# Side-chain replacements in a minibinder against a MIP18 family-like protein

The starting design is a helical minibinder of 85 residues that lays its first two helices against a bacterial MIP18 family-like domain-containing protein.

Target sequence: MKLREKIIQRLKEVIDPETLVDVVSMGLIKNLNVTEEGNVSLEFQPSSSVCPLALPLALDIENALKTLSEIRDLSVTIRDHQMAVELNRYLKKERE

Starting design: NGPSEEDEREALRLLILLLELIMTTLKEALKSDDERIRRRQKRQGKRAYRFIDRLADRELPNNESARRQISRKQRKVERIFRELD

This is the structural model for those sequences.
């Protein structure tokens, strides 16, 4: 199975606690990019621009993908949220 | 390497903003006549609130002044939760 397919399958295990539907089926994962070197980036679009669960869900996505040893670098970015700058700043510091 | 002073200031700011988001969500639930929306928003708020407790413990373990500011906001959120009950 290619890494991109493994990522999608792993993300289907991440459930939006509000809808009880996985983040992939909900359409919350945007612009997934996977290189042959294992560099992975994606955007997470919360269900609303004021969702109070945007940060914990983004961390769940990161933690789920960190279980895939084939991923060398991972970048998850929150988009379309009123606090996106602050939330993404926290995500970047967690990665360091 | 524990959090720097700058990291603690940023964490406090983030936690206060997250608590404001929870208050907004819960106040919308209080205004709703739809029980399904009220239950959904109450659950959403409770989950975010538990995350905030964990985040505060992780980012501000020894900053009593910051923890007191967060606690004051938390008490306001807790009053809204009681109104939803």
């Amino acid at each position: 199975m290619k890494l991109r397919e493994k990522i999608i399958q792993r993300l289907k295990e991440v459930i939006d606690p509000e809808t009880l539907v996985d983040v992939v089926s909900m359409g919350l994962i945007k612009n997934l990019n996977v290189t042959e070197e294992g560099n992975v980036s994606l955007e997470f679009q919360p269900s609303s621009s004021v969702c109070p669960l945007a940060l914990p869900l983004a961390l769940d996505i990161e933690n789920a993908l960190k279980t895939l040893s084939e991923i060398r670098d991972l970048s998850v970015t929150i988009r379309d949220h009123q606090m996106a700058v602050e939330l993404n700043r926290y995500l970047k510091k967690e990665r360091e | 390497n524990g959090p720097s002073e700058e990291d603690e200031r940023e964490a406090l700011r983030l936690l206060i903003l997250l608590l404001e988001l929870i208050m907004t969500t819960l106040k919308e639930a209080l205004k709703s006549d739809d029980e399904r929306i009220r239950r959904r928003q109450k659950r959403q708020g409770k989950r975010a609130y538990r995350f905030i407790d964990r985040l505060a413990d992780r980012e501000l373990p020894n900053n009593e002044s910051a923890r007191r500011q967060i606690s004051r906001k938390q008490r306001k959120v807790e009053r809204i939760f009681r109104e939803l009950d």

All structures are computed, and every reported effect rests on a prediction of the interface rather than a measurement.

On binder helix 1, Leu17, Leu18 and Leu21 gather around target Met83, while Asp7 and Glu10 form salt bridges with target Lys93. On helix 2, Gln44, Arg47 and Ala48 cover the target loops bearing Pro17, Glu18, Pro52 and Leu53, and binder Phe51 rests on an adjoining hydrophobic patch. Binder Leu14, Leu55 and Glu59 surround target Tyr90. Replacements are always in the binder, and each variant is compared with the working design, the best one so far.

## 1. Leu21 to Ile, Gln41 to Ala, Gln44 to Trp, Leu55 to Val

This variant is predicted to bind the target far worse. In the starting design, Leu21 contacts target Val50, Pro52 and Met83, Gln44 lies against target Glu18, Pro52 and Leu53, and binder Leu55 meets target Tyr90. Gln41 has no steady partner. The variant cannot be placed reliably, so crowding by tryptophan and poorer packing by the β-branched residues are only possibilities.

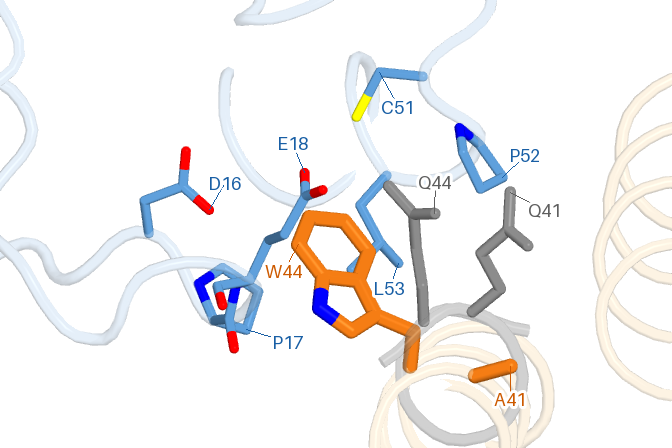
Gln44 to Trp and Gln41 to Ala near target Glu18, Pro52 and Leu53, with old side chains gray, new ones orange and target residues blue. Dashes in these pictures mark polar contacts in a single prediction; the text follows the consensus of the predictions, so the two can differ.

## 2. Arg13 to Glu, Leu21 to Tyr, Gln44 to Glu

According to the prediction, these replacements make the binder much worse at holding the target. Position 13 loses its salt bridge with target Glu86. Tyr21 keeps target Val50 and Met83 but gives up Pro52, and Glu44 brings a negative charge close to target Glu18. The effects of the three cannot be separated here.

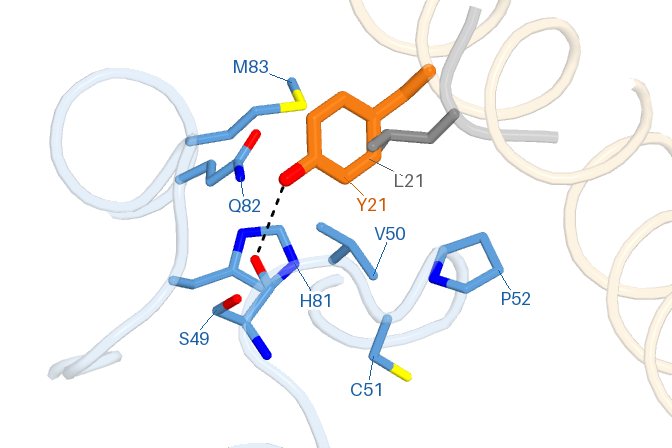
Leu21 to Tyr beside target Val50, Pro52 and Met83.

## 3. Leu21 to Gln, Thr25 to Val, Glu59 to Asp

The variant is expected to lose affinity. Gln21 gains a hydrogen bond to the backbone of target Val50 but leaves Met83, while Val25 settles against target Pro52. Asp59, one methylene shorter than glutamate, loses the hydrogen bond to target Tyr90 and only grazes it. The new contacts apparently do not repay these losses.

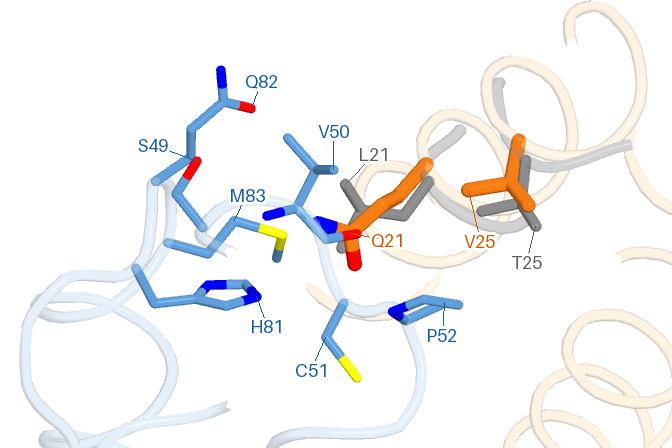
Leu21 to Gln and Thr25 to Val near target Val50, Pro52 and Met83.

## 4. Arg9 to Glu, Leu17 to Ser, Lys31 to Ala

This form of the binder grips the target more tightly in the prediction. Leu17 contacts target Met83 and Glu86, whereas the smaller Ser17 retains only Met83. Positions 9 and 31 have no steady target contact before or after, so the contacts do not explain the gain. All three replacements enter the working design.

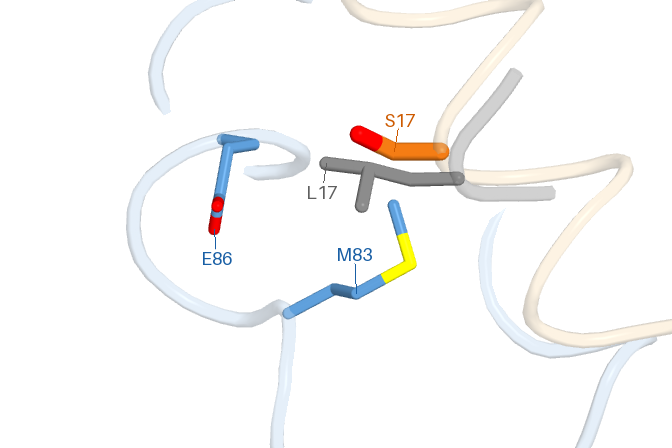
Leu17 to Ser beside target Met83 and Glu86.

## 5. Glu5 to Pro, Thr25 to Asn, Gln44 to Glu, Arg47 to Leu

When these replacements are introduced, predicted binding improves. Position 25 trades packing against target Pro52 for a hydrogen bond to the backbone of Val50, a role suited to asparagine's amide. Leu47 covers target Pro17 and Leu53 as arginine does, but without bringing a charge to these nonpolar residues. Either change could help. Glu44 preserves the packing at its position despite the like charge of target Glu18, and Pro5 makes no steady contact. All four are carried forward.

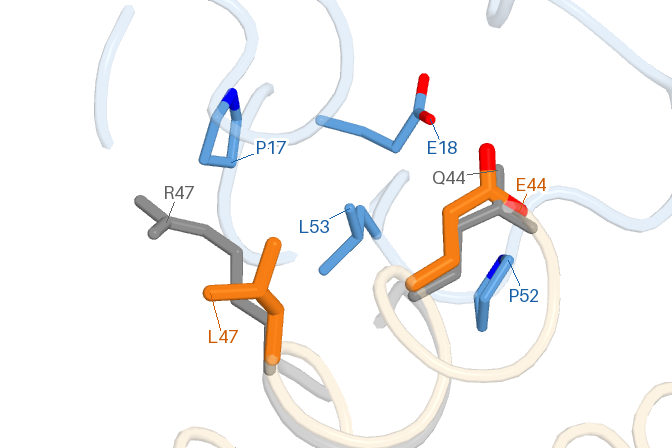
Gln44 to Glu and Arg47 to Leu against target Pro17, Glu18, Pro52 and Leu53.

## 6. Asp7 to Glu, Glu28 to Ala, Ala48 to Gly

With these replacements, the complex is predicted to form about as readily. Binder positions 7 and 10 lose their salt bridges to target Lys93, but binder Glu59 gains one, perhaps compensating. Without alanine's methyl group, Gly48 only brushes target Pro52 and Leu53. Position 28 has no steady partner either way. The working design is unchanged.

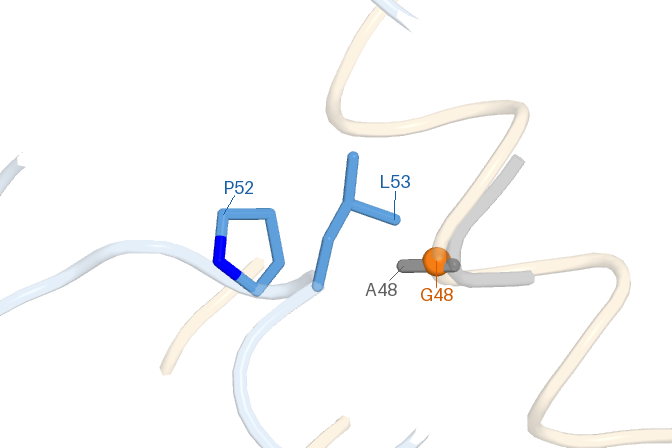
Ala48 to Gly beside target Pro52 and Leu53.

## 7. Leu14 to Glu, Leu18 to Phe, Ala48 to Gly

The variant is computed to bind far worse, and no dependable bound arrangement emerges. In the working design, Leu14 lies against target Tyr90 and Leu18 against target Met83. Because Gly48 is tolerated in variant 6, the likelier causes are the charge at 14 or the bulky ring at 18, both introduced into nonpolar contacts.

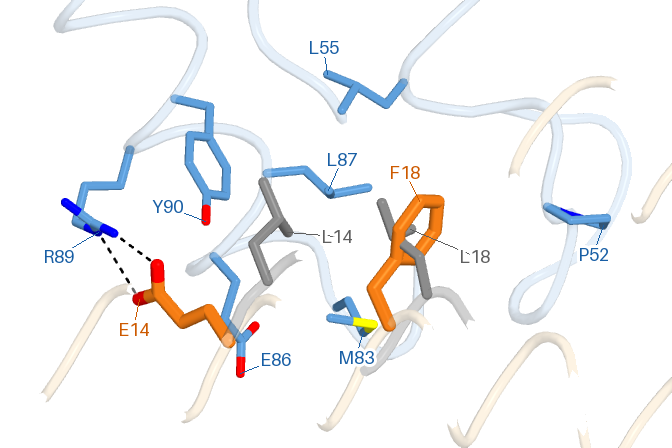
Leu14 to Glu and Leu18 to Phe near target Met83, Leu87 and Tyr90.

## 8. Glu10 to Asp, Glu44 to Leu, Leu47 to Ile

The prediction finds the binder no better or worse at holding the target. Asp10 keeps the salt bridge to target Lys93. Leu44 removes the like charge beside target Glu18, which now pairs with binder Arg40. However, position 44 loses target Pro52 and position 47 loses target Pro17, so better electrostatics may be offset by thinner packing. The replacements are not kept.

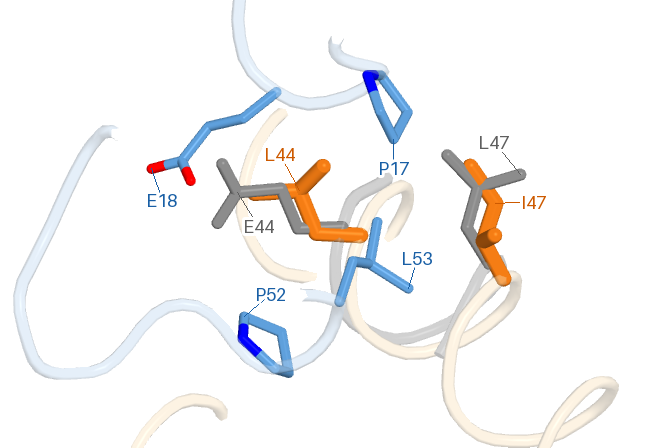
Glu44 to Leu and Leu47 to Ile near target Pro17, Glu18, Pro52 and Leu53.

## 9. Ser17 to Arg, Arg40 to Gly, Glu44 to Met

This variant is expected to keep roughly the affinity of the working design. Arg17 stays on target Met83 and adds a salt bridge to Glu86, while Gly40 gives up target Glu18. Met44 covers the same residues as glutamate, suggesting that packing matters more than charge there. The variant is not adopted.

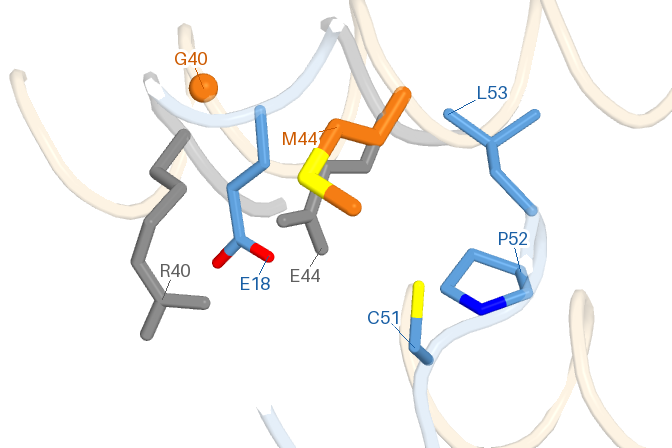
Glu44 to Met and Arg40 to Gly near target Glu18, Pro52 and Leu53.

## 10. Arg40 to Met, Glu44 to Val, Arg58 to Glu, Glu59 to Arg

As modelled, this form grips the target about as tightly. Met40 and Val44 preserve the packing at their positions, and Glu58 loses a marginal contact with target Tyr90. Arg59 retains the hydrogen bond to that tyrosine and turns a like-charge approach to target Glu94 into a salt bridge. The hydrogen bond may therefore matter more than the sign of the charge. The working design stands.

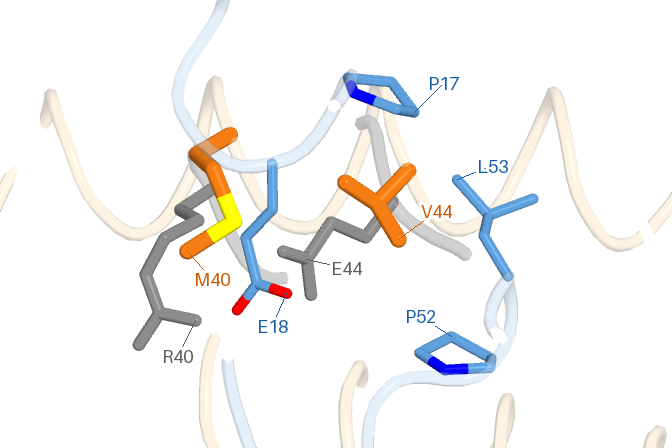
Glu44 to Val and Arg40 to Met near target Glu18, Pro52 and Leu53.

## 11. Ser17 to Trp, Glu44 to Trp, Arg58 to Trp

When these tryptophans are introduced, predicted binding is greatly weakened. They replace side chains next to target Met83, the Glu18 and Pro52 loops, and Tyr90, respectively. The new contacts are unknown because the placement is uncertain. Excess bulk is plausible, and Trp44 also accompanies the large loss in variant 1, although neither variant isolates it.

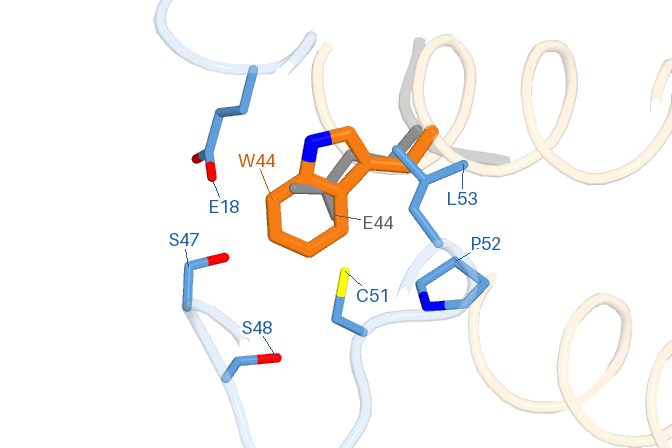
Glu44 to Trp near target Glu18, Pro52 and Leu53.

## 12. Leu21 to Ile, Ala48 to Val, Phe51 to Leu

After these replacements, the complex is predicted to form far less readily. In the working design, Leu21 meets target Val50 and Met83, Ala48 meets target Pro52, and Phe51 spans target Leu55, Pro56 and Leu59. The variant has no trustworthy bound structure. All three new residues are hydrophobic, which suggests that this surface also requires particular shapes.

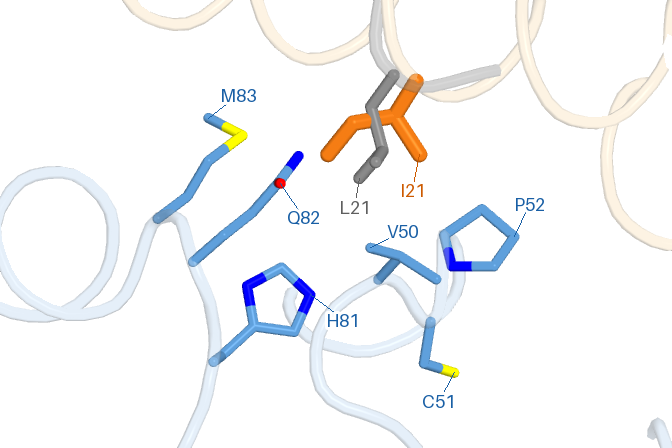
Leu21 to Ile beside target Val50, Pro52 and Met83.

## 13. Arg43 to Tyr, Leu47 to Lys, Phe51 to Met

The modelled variant binds the target far worse. Lys47 keeps target Leu53 but loses Pro17, which Tyr43 only skims, and binder Glu44 comes off target Pro52. Met51 reaches the same residues as phenylalanine, though a flexible chain may cover them less well than a flat ring. The modest contact changes do not fully explain so large a loss.

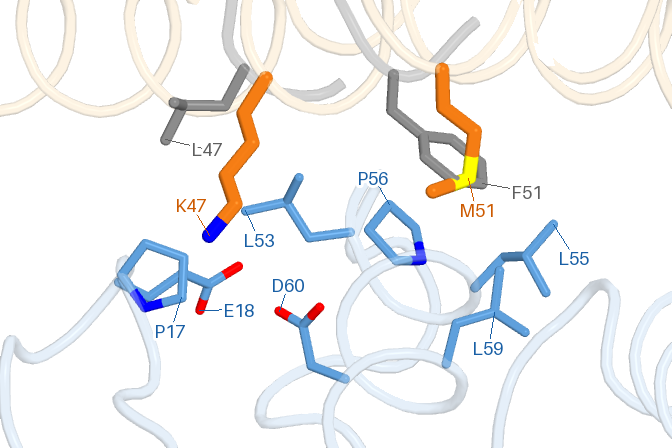
Phe51 to Met and Leu47 to Lys near target Pro17, Leu53, Leu55, Pro56 and Leu59.

## 14. Ser17 to Leu, Glu44 to Arg, Leu47 to Ile, Glu59 to Leu

According to the prediction, this set makes the binder worse at holding the target. Arg44 forms a salt bridge with target Glu18 but leaves Pro52. Leu17 regains target Glu86, and Ile47 keeps target Pro17 and Leu53. The side chain of binder Leu59 cannot hydrogen-bond to target Tyr90 and scarcely reaches it. That loss recalls variant 3, although undoing Ser17 may also contribute.

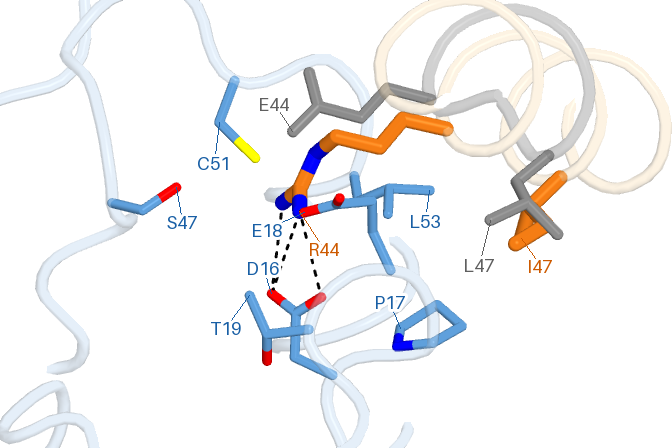
Glu44 to Arg and Leu47 to Ile near target Pro17, Glu18 and Leu53.

## 15. Leu21 to Lys, Ala48 to Gly, Leu55 to Asn

The variant is expected to lose much of its affinity, and its position on the target is unresolved. Charged and polar groups replace the leucines that cover target Val50, Met83 and Tyr90. Such groups are costly to bury without partners, making them likelier causes than the previously tolerated Gly48.

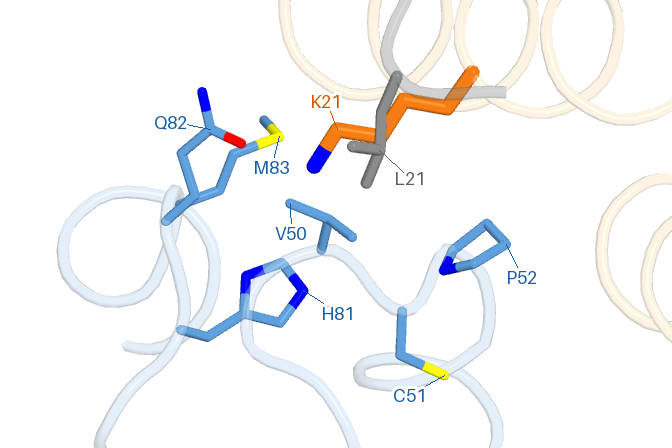
Leu21 to Lys beside target Val50, Pro52 and Met83.

## 16. Ser17 to Ala, Gln41 to Val, Leu55 to Met, Ile80 to Gln

This form is predicted to grip the target about as tightly. Binder Met55 keeps target Tyr90 and also reaches target Leu55, so a longer nonpolar chain appears acceptable. Ala17 has only a slight contact with target Met83, and positions 41 and 80 have no steady partners. Nothing is carried forward.

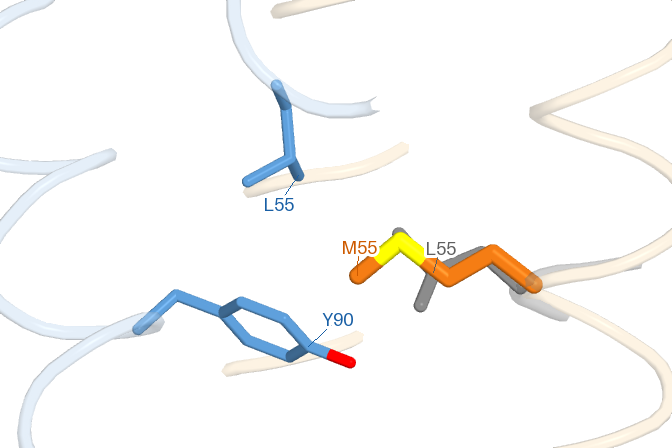
Binder Leu55 to Met beside target Leu55 and Tyr90.

## 17. Pro3 to Leu, Glu10 to Asp, Ala48 to Gly

Introducing these replacements leaves computed binding essentially unchanged. Asp10 loses the salt bridge to target Lys93, Gly48 loosens the contact with target Pro52, and Leu3 has no steady partner. Binder Leu21, Ile22 and Asn25 gain packing against target Gln82, Pro52 and Val50, respectively, which may compensate. The working design is retained.

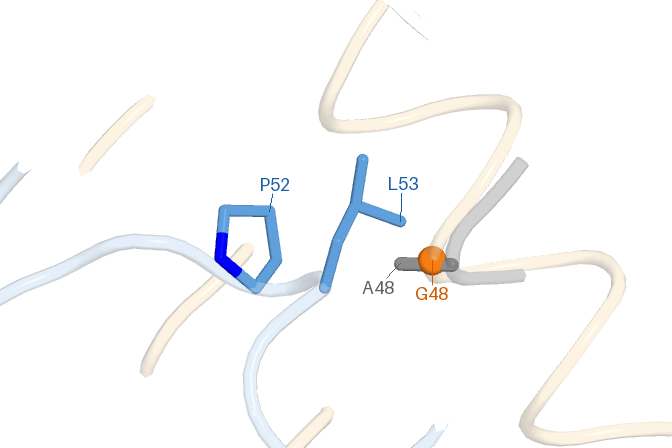
Ala48 to Gly next to target Pro52 and Leu53.

## 18. Glu10 to Tyr, Arg43 to Lys, Leu47 to Ile

The modelled complex forms about as readily with these replacements. Tyr10 lies against target Arg89 and Tyr90 and hydrogen-bonds to the target backbone at Glu86 and Tyr90. Lys43 bonds to the backbone of target Glu18, and Ile47 keeps leucine's partners. Target Lys93 loses binder positions 7 and 10 but pairs with binder Glu59. Gains and losses seem to balance, and the variant is not kept.

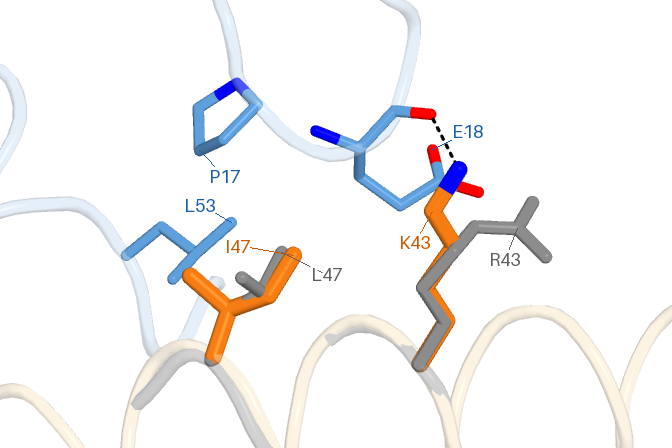
Leu47 to Ile and Arg43 to Lys near target Pro17, Glu18 and Leu53.

## 19. Arg43 to Tyr, Glu44 to Ala, Glu59 to Phe

This variant is predicted to bind far worse. Phe59 still rests against target Tyr90 but lacks the hydrogen bond, and the short Ala44 no longer reaches target Pro52. Tyr43 gains packing against target Pro17, yet it also appears in the large loss of variant 13. Any of the three could contribute.

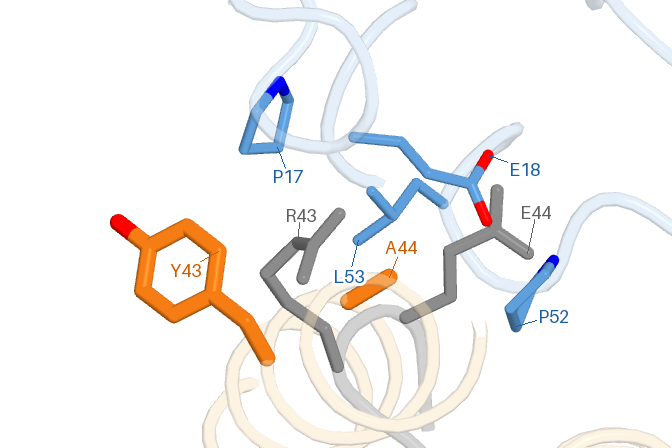
Glu44 to Ala and Arg43 to Tyr near target Pro17, Glu18, Pro52 and Leu53.

## The final design and what the target favors

The best design overall is variant 5, which is predicted to bind better than the start. It combines Arg9 to Glu, Leu17 to Ser and Lys31 to Ala with Glu5 to Pro, Thr25 to Asn, Gln44 to Glu and Arg47 to Leu.

Final design: NGPSPEDEEEALRLLISLLELIMTNLKEALASDDERIRRRQKREGKLAYRFIDRLADRELPNNESARRQISRKQRKVERIFRELD

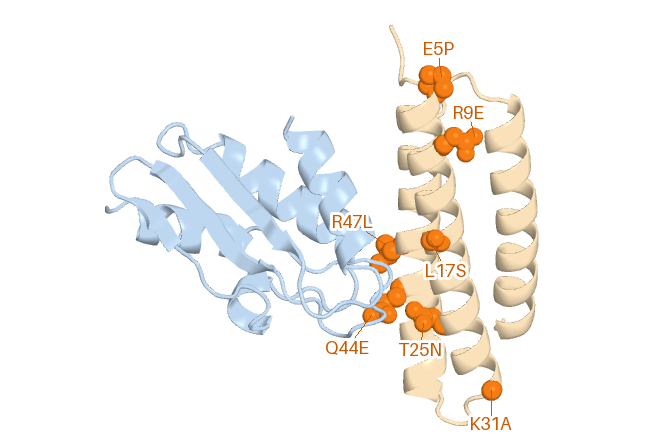
The final complex, with the target pale blue, the binder pale orange and side chains that differ from the start as orange spheres.

Because every variant combines replacements, preferences at single positions are inferences. The predictions favor a closely fitted hydrophobic center: binder Leu18 and Leu21 on target Met83, with Leu21 also reaching target Val50; binder Phe51 across target Leu55, Pro56 and Leu59; and binder Leu14, with leucine or methionine at 55, against target Tyr90. Over the target loops, they favor leucine or isoleucine at binder position 47 and a small residue at 48.

Around this center, the predictions favor a long polar side chain at binder position 59, glutamate or arginine, that hydrogen-bonds to target Tyr90. The bond from binder Asn25 to the backbone of target Val50 may also help. Binder position 44 accepts glutamate, leucine, methionine or valine, and position 17 accepts serine, alanine or arginine. Peripheral salt bridges appear exchangeable, and adding them brings no clear predicted gain.

The changes to avoid in the binder are those that accompany weaker predicted binding: replacing Leu21 or Phe51, even conservatively; putting polar groups at 14 or 55; placing tryptophan at 44 or tyrosine at 43; and giving up the hydrogen bond from position 59 to target Tyr90.